Q: What chemical problem does this site on the DOMON-like domain-containing protein from Bdellovibrio pose?

A: It is mostly loops, with charged side chains and exposed backbone set among a few aromatic rings. A binder must replace the water around those polar groups with well-placed partners while covering the greasy surfaces nearby. All structures and binding changes here are computed, and none is confirmed by measurement.

Q: The target sequence is: MNLLQPFVRTPLTEQFKISSDLQRVSSEKIEITFQFSGPLHKIQWPDPLIIESRQDELWKTTCLEAFLGAGSEPKDSYIEINCSPNGNWNAYSFSSYREGMTPSAHITVRLKEKSIQDQNAVFKIELHSTQAIATACIGLTAVTEFTDGEKAYWALRHPKSTADFHDKNGWKT

The starting design, a 64-residue minibinder, is: MTFTDEEYEQVAEAAVLVARSRDPNITKEQLAVAARGIVAEARRKFQAGMTVEEILRELQDDIH

The predicted pose of the binder on its target:
């Protein structure tokens, strides 16, 4: 498990720890775990859904994210996945740093397990692909919207003076 | 009242990211125009009394 760092440390973000890990199950299947500890009632959790669907702009509310690629240079292609705690999801392919964004035709995302309790939450996200997925370079990130309307941006590292999850200098290789 | 060099650099960096987030397929020429527009708007907000921290927070909300 890797501890995620908030972009700005505040009295609110200091009450939480968020950790994440990625485990390859096969060439076409990946499991990503997010673990939260702290006063979870202060996080705005999206409402439960009867039917989960592919949605854009999930990052505008509380959202779990991962970035996957074979290389760490700005010219290298990569995939971004988004998963809401309510199970809505998306996956995007980028041809290079923040360029050539298209919905991935190959990846589906499923919230396999979800547990939210008073002081702890666990989310297990399953990625399936019709093609082999490169994971030599990975970003693990989250957006938390709090009940007071503030947001925090969590990542392995924050290499810029702006929170930028696409910056591969903040990924793990 | 103007941004310091450091404040300008922060605002400009955020403006580029906002422009890229609004149009992920933006060309380099269009990006430069869009980013200059966002910086100009940020400067107007600063002159109207917003702090740099408030301006940067607003820009961050538009960055994916």
């Amino acid at each position: 498990m890797n501890l995620l760092q908030p972009f700005v440390r505040t009295p609110l973000t200091e009450q939480f720890k968020i950790s994440s890990d990625l485990q390859r199950v096969s060439s076409e299947k990946i499991e990503i775990t997010f673990q939260f500890s702290g006063p979870l009632h202060k996080i705005q959790w999206p409402d439960p859904l009867i039917i989960e669907s592919r949605q854009d702009e999930l990052w505008k509310t509380t959202c779990l994210e991962a970035f996957l690629g074979a290389g760490s240079e700005p010219k290298d292609s990569y995939i971004e996945i988004n998963c809401s705690p309510n199970g809505n999801w998306n996956a995007y392919s980028f041809s290079s740093y923040r360029e050539g964004m298209t919905p991935s035709a190959h990846i589906t995302v499923r919230l396999k397990e979800k547990s939210i309790q008073d002081q702890n939450a666990v989310f297990k996200i399953e990625l399936h692909s019709t093609q082999a997925i490169a994971t030599a370079c990975i970003g693990l990130t989250a957006v938390t919207e709090f009940t007071d309307g503030e947001k925090a941006y969590w990542a392995l590292r924050h290499p810029k003076s702006t929170a930028d999850f696409h910056d591969k200098n903040g990924w793990k290789t | 009242m103007t941004f310091t060099d450091e404040e300008y650099e922060q605002v400009a960096e955020a403006a580029v990211l906002v422009a890229r987030s609004r149009d992920p397929n933006i060309t380099k020429e269009q990006l430069a125009v869009a980013a200059r527009g966002i910086v100009a708007e940020a400067r107007r907000k600063f002159q109207a009394g917003m702090t740099v921290e408030e301006i940067l927070r607003e820009l961050q909300d538009d960055i994916h």

Could the binder edits E13→D and I63→T cost it some of its grip on the target?

A: Yes, the predicted grip loosens sharply, and no reliable bound structure emerges. In the starting design, E13 on helix 1 lies against target K160 and hydrogen-bonds to S161 and T162, including their backbone. I63, in the binder's tail, only grazes the target. Aspartate is one carbon shorter and may not reach those partners, though the edits are not separated. The start remains the running best.

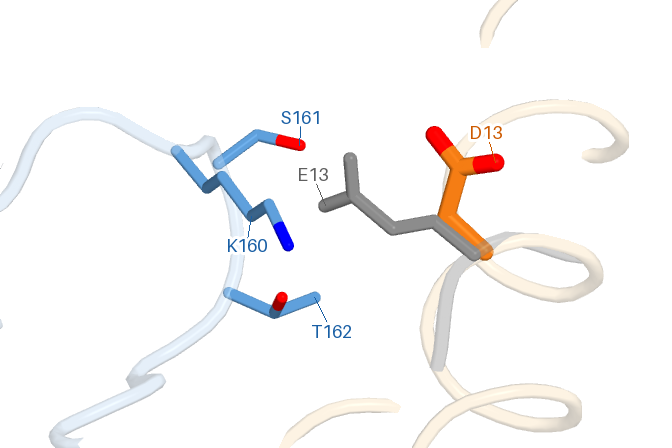
E13→D beside target K160, S161 and T162, with the old side chain gray, the new one orange and target residues blue. These views use one predicted model apiece and draw its polar contacts as dashes; the description keeps to bonds found in a majority of the models.

Q: Say what R20→Y does to the interaction with the target.

A: It tightens the predicted interaction. On helix 1, R20 rests against target R98 and forms a salt bridge with E99. Y20 lies against both and hydrogen-bonds to E99, so it probably keeps a polar link while avoiding a positive charge beside R98. Salt bridges also appear from binder K28 to target E99 and from binder R57 to target E150. This becomes the running best.

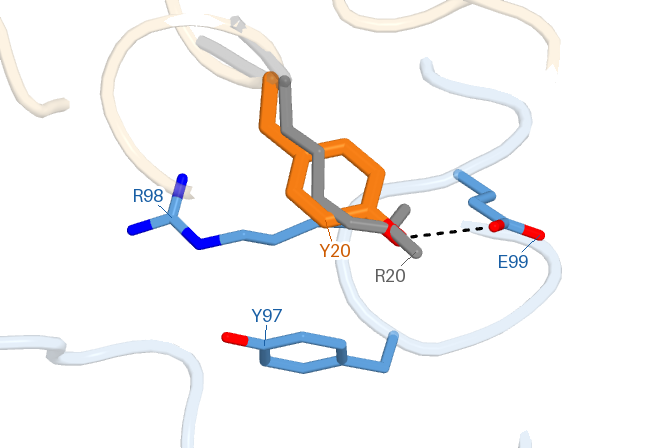
R20→Y beside target Y97, R98 and E99.

Q: Would Q10→R, R36→L and F46→H disrupt binding?

A: No, together they enhance predicted binding. Position 10 on helix 1 brushes target S161 and T162 before and after, while positions 36 and 46 on helix 2 have no lasting contact with the target. The contacts don't explain the gain. All three edits join the running best.

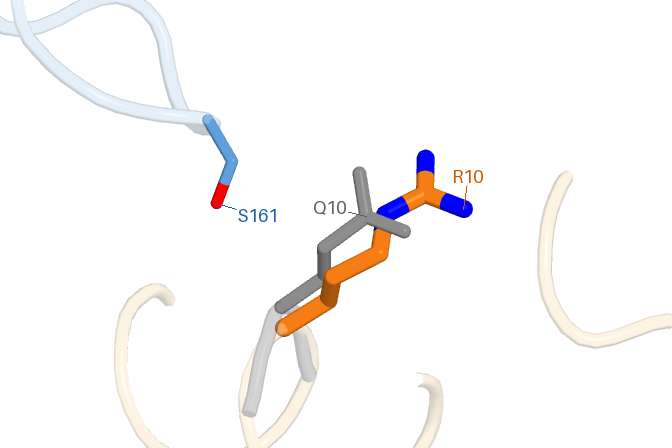
Q10→R near target S161.

Q: Can you tell me how binding shifts, if at all, with A14→N?

A: It shifts far downward in the prediction. A14 on helix 1 just reaches target T162, whereas asparagine presses against it and adds a hydrogen bond. Binder N25 and D61 gain bonds too, but E13 loses its bonds to T162 and to the S161 backbone. The larger side chain seems to displace a more valuable neighbor, and alanine stays.

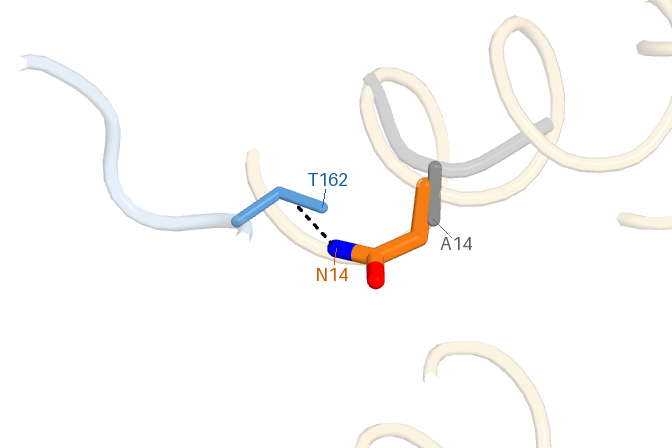
A14→N beside target T162.

Q: Assess whether D62→E and H64→G damage binding.

A: They don't; predicted binding improves. D62 on helix 3 has no persistent target contact, and E62 lightly touches target W59. The terminal H64 leans on and hydrogen-bonds to W59, and its backbone bonds to target R98 and H166. Glycine retains only the backbone bond to R98. Lost contacts don't explain a gain, though a smaller terminus may settle more easily. Both edits enter the running best.

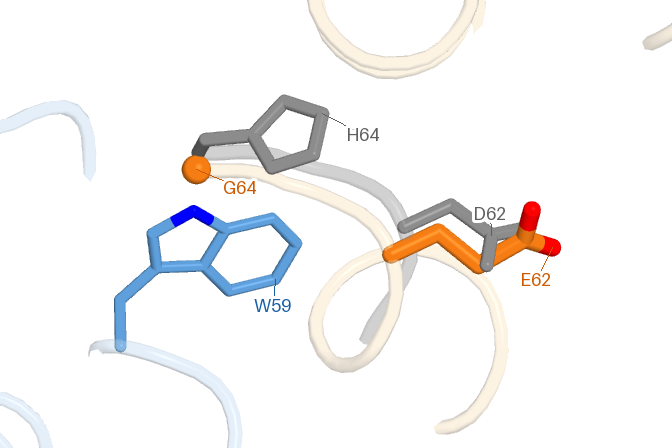
H64→G and D62→E near target W59.

Q: Could Q60→E cost the binder some grip?

A: Yes, the modelled grip loosens greatly, leaving no trustworthy pose. Q60 on helix 3 sits against target Y153 and A163 and hydrogen-bonds to the A163 backbone. Glutamate has nearly the same shape, but it cannot donate a hydrogen bond, and its charge is costly to bury. Either could account for the loss, so Q60 stays.

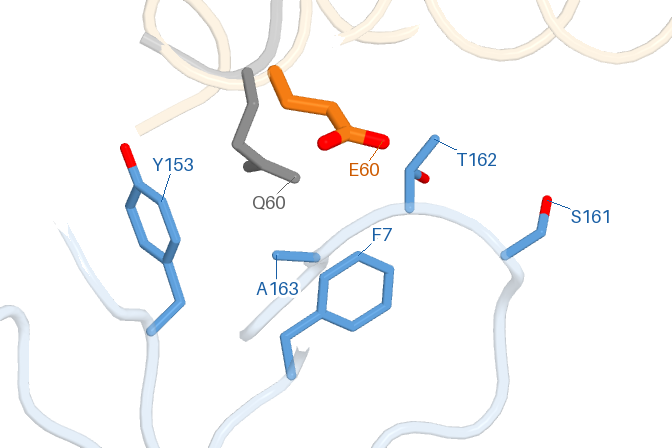
Q60→E among target F7, Y153, S161, T162 and A163.

Q: Say what S21→F does to the interaction.

A: It loosens the predicted interaction considerably. S21 on helix 1 makes only glancing contact with target R98. Phenylalanine reaches target W59, and binder P24 gains a backbone bond to target G100, but binder L17 and G64 both lose their hold on R98. The ring apparently wins its contact by unsettling the arrangement around that arginine. Serine is kept.

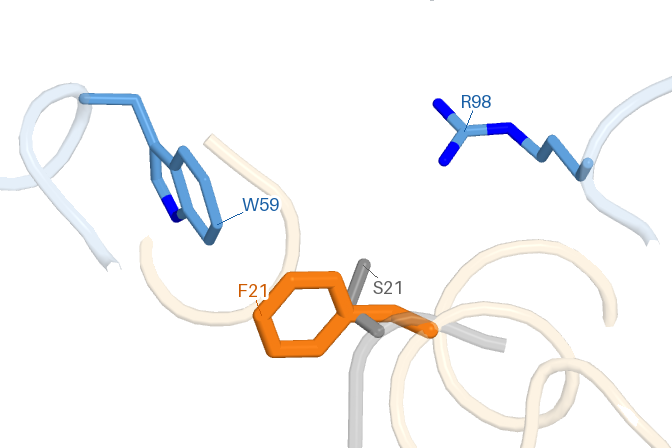
S21→F beside target W59 and R98.

Q: Would L17→A, K28→P and I63→F disrupt binding?

A: Yes, predicted binding is badly disrupted, with no dependable pose. L17 on helix 1 nestles against target R98, T162 and D164, and alanine would cover much less of them. K28 now only skims target E99, but proline could disturb helix 2, while phenylalanine adds bulk to the tail. Any of these may contribute, and none is kept.

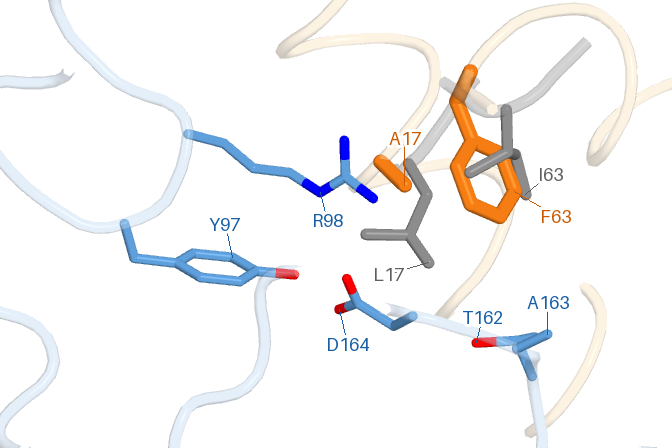
L17→A and I63→F near target Y97, R98, T162, A163 and D164.

Q: How does binding shift, if at all, with A14→D, D61→N and I63→L?

A: It is predicted to shift steeply downward, and the binder cannot be placed with confidence. D61 on helix 3 lightly contacts target W59, K151 and Y153, and the changes there and at 63 are chemically modest. Aspartate at 14 puts bulk and a second negative charge beside binder E13, making it a plausible but unproven cause. The running best is unchanged.

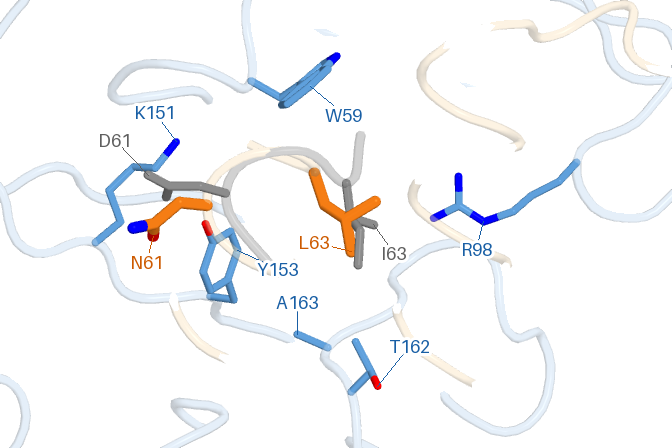
I63→L and D61→N, laid onto the earlier design's pose, near target W59, R98, K151, Y153, T162 and A163.

Q: Assess whether E13→T, A14→D and L17→F damage binding.

A: They do; predicted binding suffers heavily, and no convincing complex forms. All three original residues face target T162 from helix 1. Threonine is probably too short to reproduce the bonds of E13, while aspartate and phenylalanine may crowd the same patch. Their shares cannot be told apart, and all are dropped.

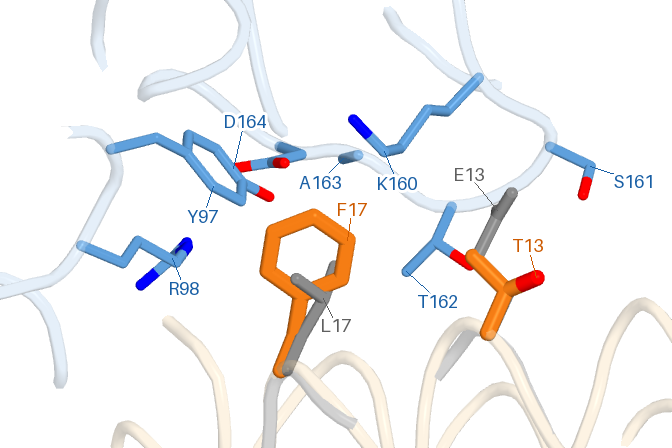
L17→F and E13→T, laid onto the earlier design's pose, near target R98, K160, S161, T162 and D164.

Q: Could R10→S, L17→E and K28→H cost the binder some grip?

A: Yes, the computed grip is far looser, and the pose is uncertain. Binder R10 and K28 make only marginal contacts. The likelier cause is L17→E, which trades a nonpolar contact for a negative charge near target D164, although R98 might be expected to welcome it. The running best stands.

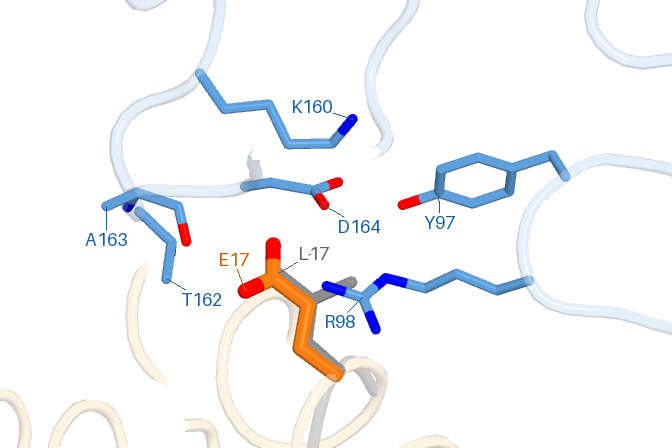
L17→E, laid onto the earlier design's pose, near target R98, T162 and D164.

Q: Say what E62→M does to the interaction.

A: It loosens the predicted interaction. Binder E62 grazes target W59, and methionine makes no sustained contact. So light a touch hardly explains the decline, though losing the charge may also matter. Glutamate stays.

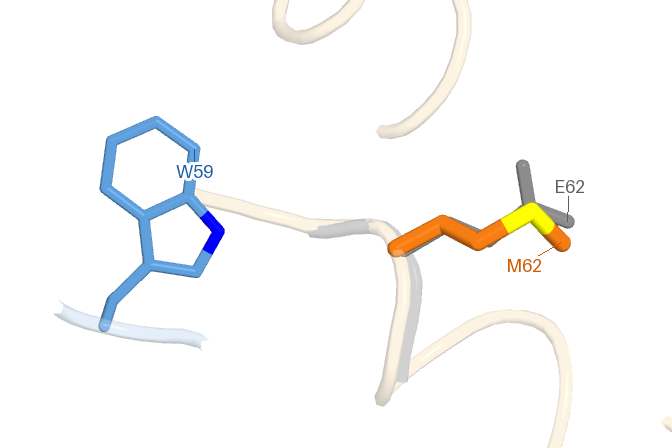
E62→M near target W59.

Q: Would P24→E, K28→M and E62→A disrupt binding?

A: Yes, the prediction shows severe disruption. In the loop after helix 1, glutamate keeps the contact P24 has with target M101 and adds a backbone bond to target G100. Binder positions 28 and 62 lose their faint contacts. Meanwhile L17 comes off target R98, and Y20 loses its bond to target E99. Removing the rigid proline may shift helix 1, but that edit is not tested alone. None carries forward.

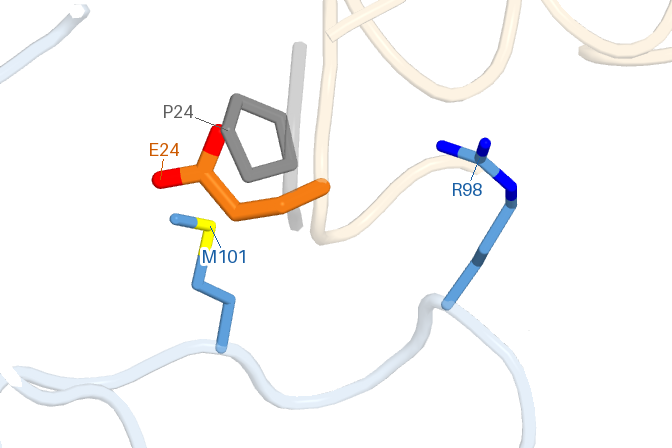
P24→E beside target R98 and M101.

Q: How does binding shift, if at all, with R10→Q and G64→H?

A: It shifts downward in the model. Both edits restore starting residues, and binder position 10 still just brushes target S161 and T162. H64 keeps the backbone bond to target R98, hydrogen-bonds to W59 and E80, and rests against W59 and M101. Again histidine comes with more contacts in a poorer design, though Q10 may share the responsibility. R10 and G64 remain.

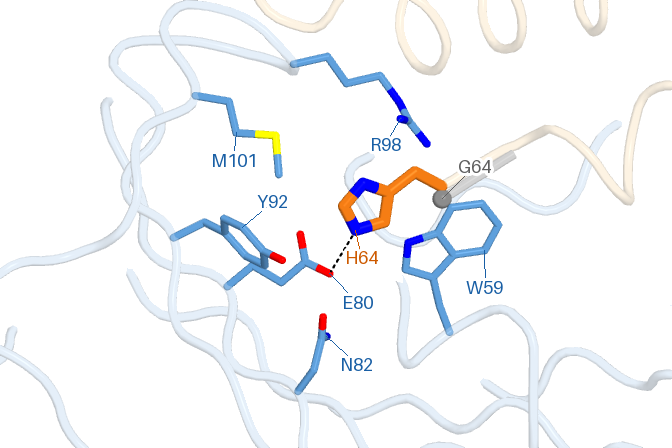
G64→H among target W59, E80, R98 and M101.

Q: Assess whether D61→P, E62→Q and I63→V damage binding.

A: They do; predicted binding suffers greatly, with no credible pose. These binder residues touch the target only lightly, around W59. Proline could distort the end of helix 3 and misplace binder Q60 and G64, though the lost charges or the smaller valine might also count. The running best holds.

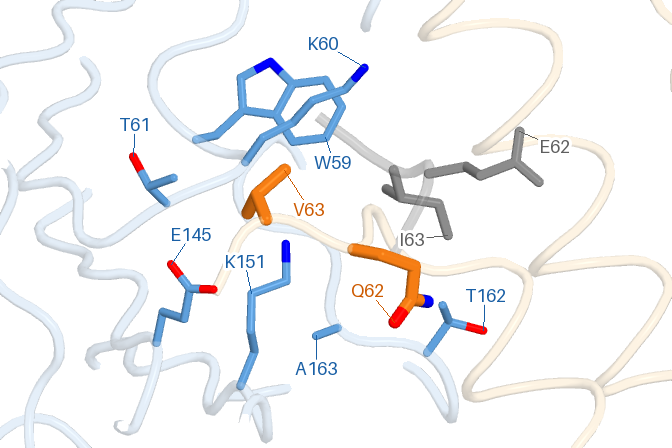
I63→V and E62→Q, laid onto the earlier design's pose, near target W59, K151, T162 and A163.

Q: Could A14→T and N25→A cost the binder some grip?

A: Yes, the predicted grip loosens a great deal. Like asparagine, threonine at 14 meets and hydrogen-bonds to target T162, while binder E13 loses its bonds to the backbone of S161 and T162. Alanine at 25 also gives up that loop residue's bond to the target M101 backbone. The recurring loss at E13 suggests crowding from position 14, but both edits may matter. Neither is kept.

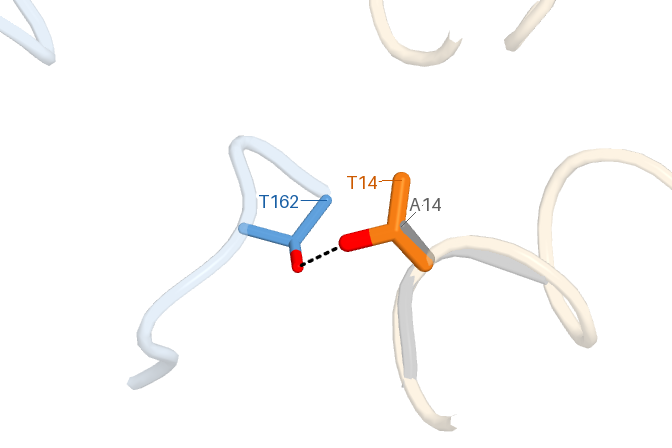
A14→T beside target T162.

Q: Which design is best overall?

A: The one from step five, carrying Q10→R, R20→Y, R36→L, F46→H, D62→E and H64→G. It is predicted to bind far better than the start, and its interface is modelled with confidence.

Its sequence is: MTFTDEEYERVAEAAVLVAYSRDPNITKEQLAVAALGIVAEARRKHQAGMTVEEILRELQDEIG

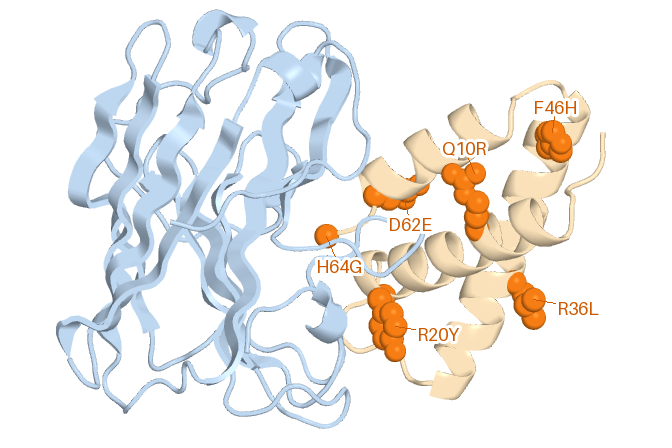
The whole final complex, with the target pale blue, the binder pale orange and side chains that differ from the start as orange spheres.

Q: What does this target want from a binder?

A: The predictions favor a firm hold on two target loops. On the loop from K160 to D164, they favor glutamate at binder position 13 to bond with S161 and T162, and a neutral glutamine at 60 to bond with the A163 backbone beside Y153. Leucine at 17 bridges that loop and target R98, although neither it nor E13 is changed alone.

On the loop from R98 to M101, they favor tyrosine at binder position 20 to cover R98 and bond with E99. Binder P24 and N25 hold M101, and the backbone of a terminal glycine meets R98. Glutamate is preferred to methionine at binder position 62.

They argue against enlarging binder A14, putting a bulky ring at 21 or placing a negative charge at 60. A new contact tends to be a poor trade when it pulls E13 off the target's backbone or L17 off R98.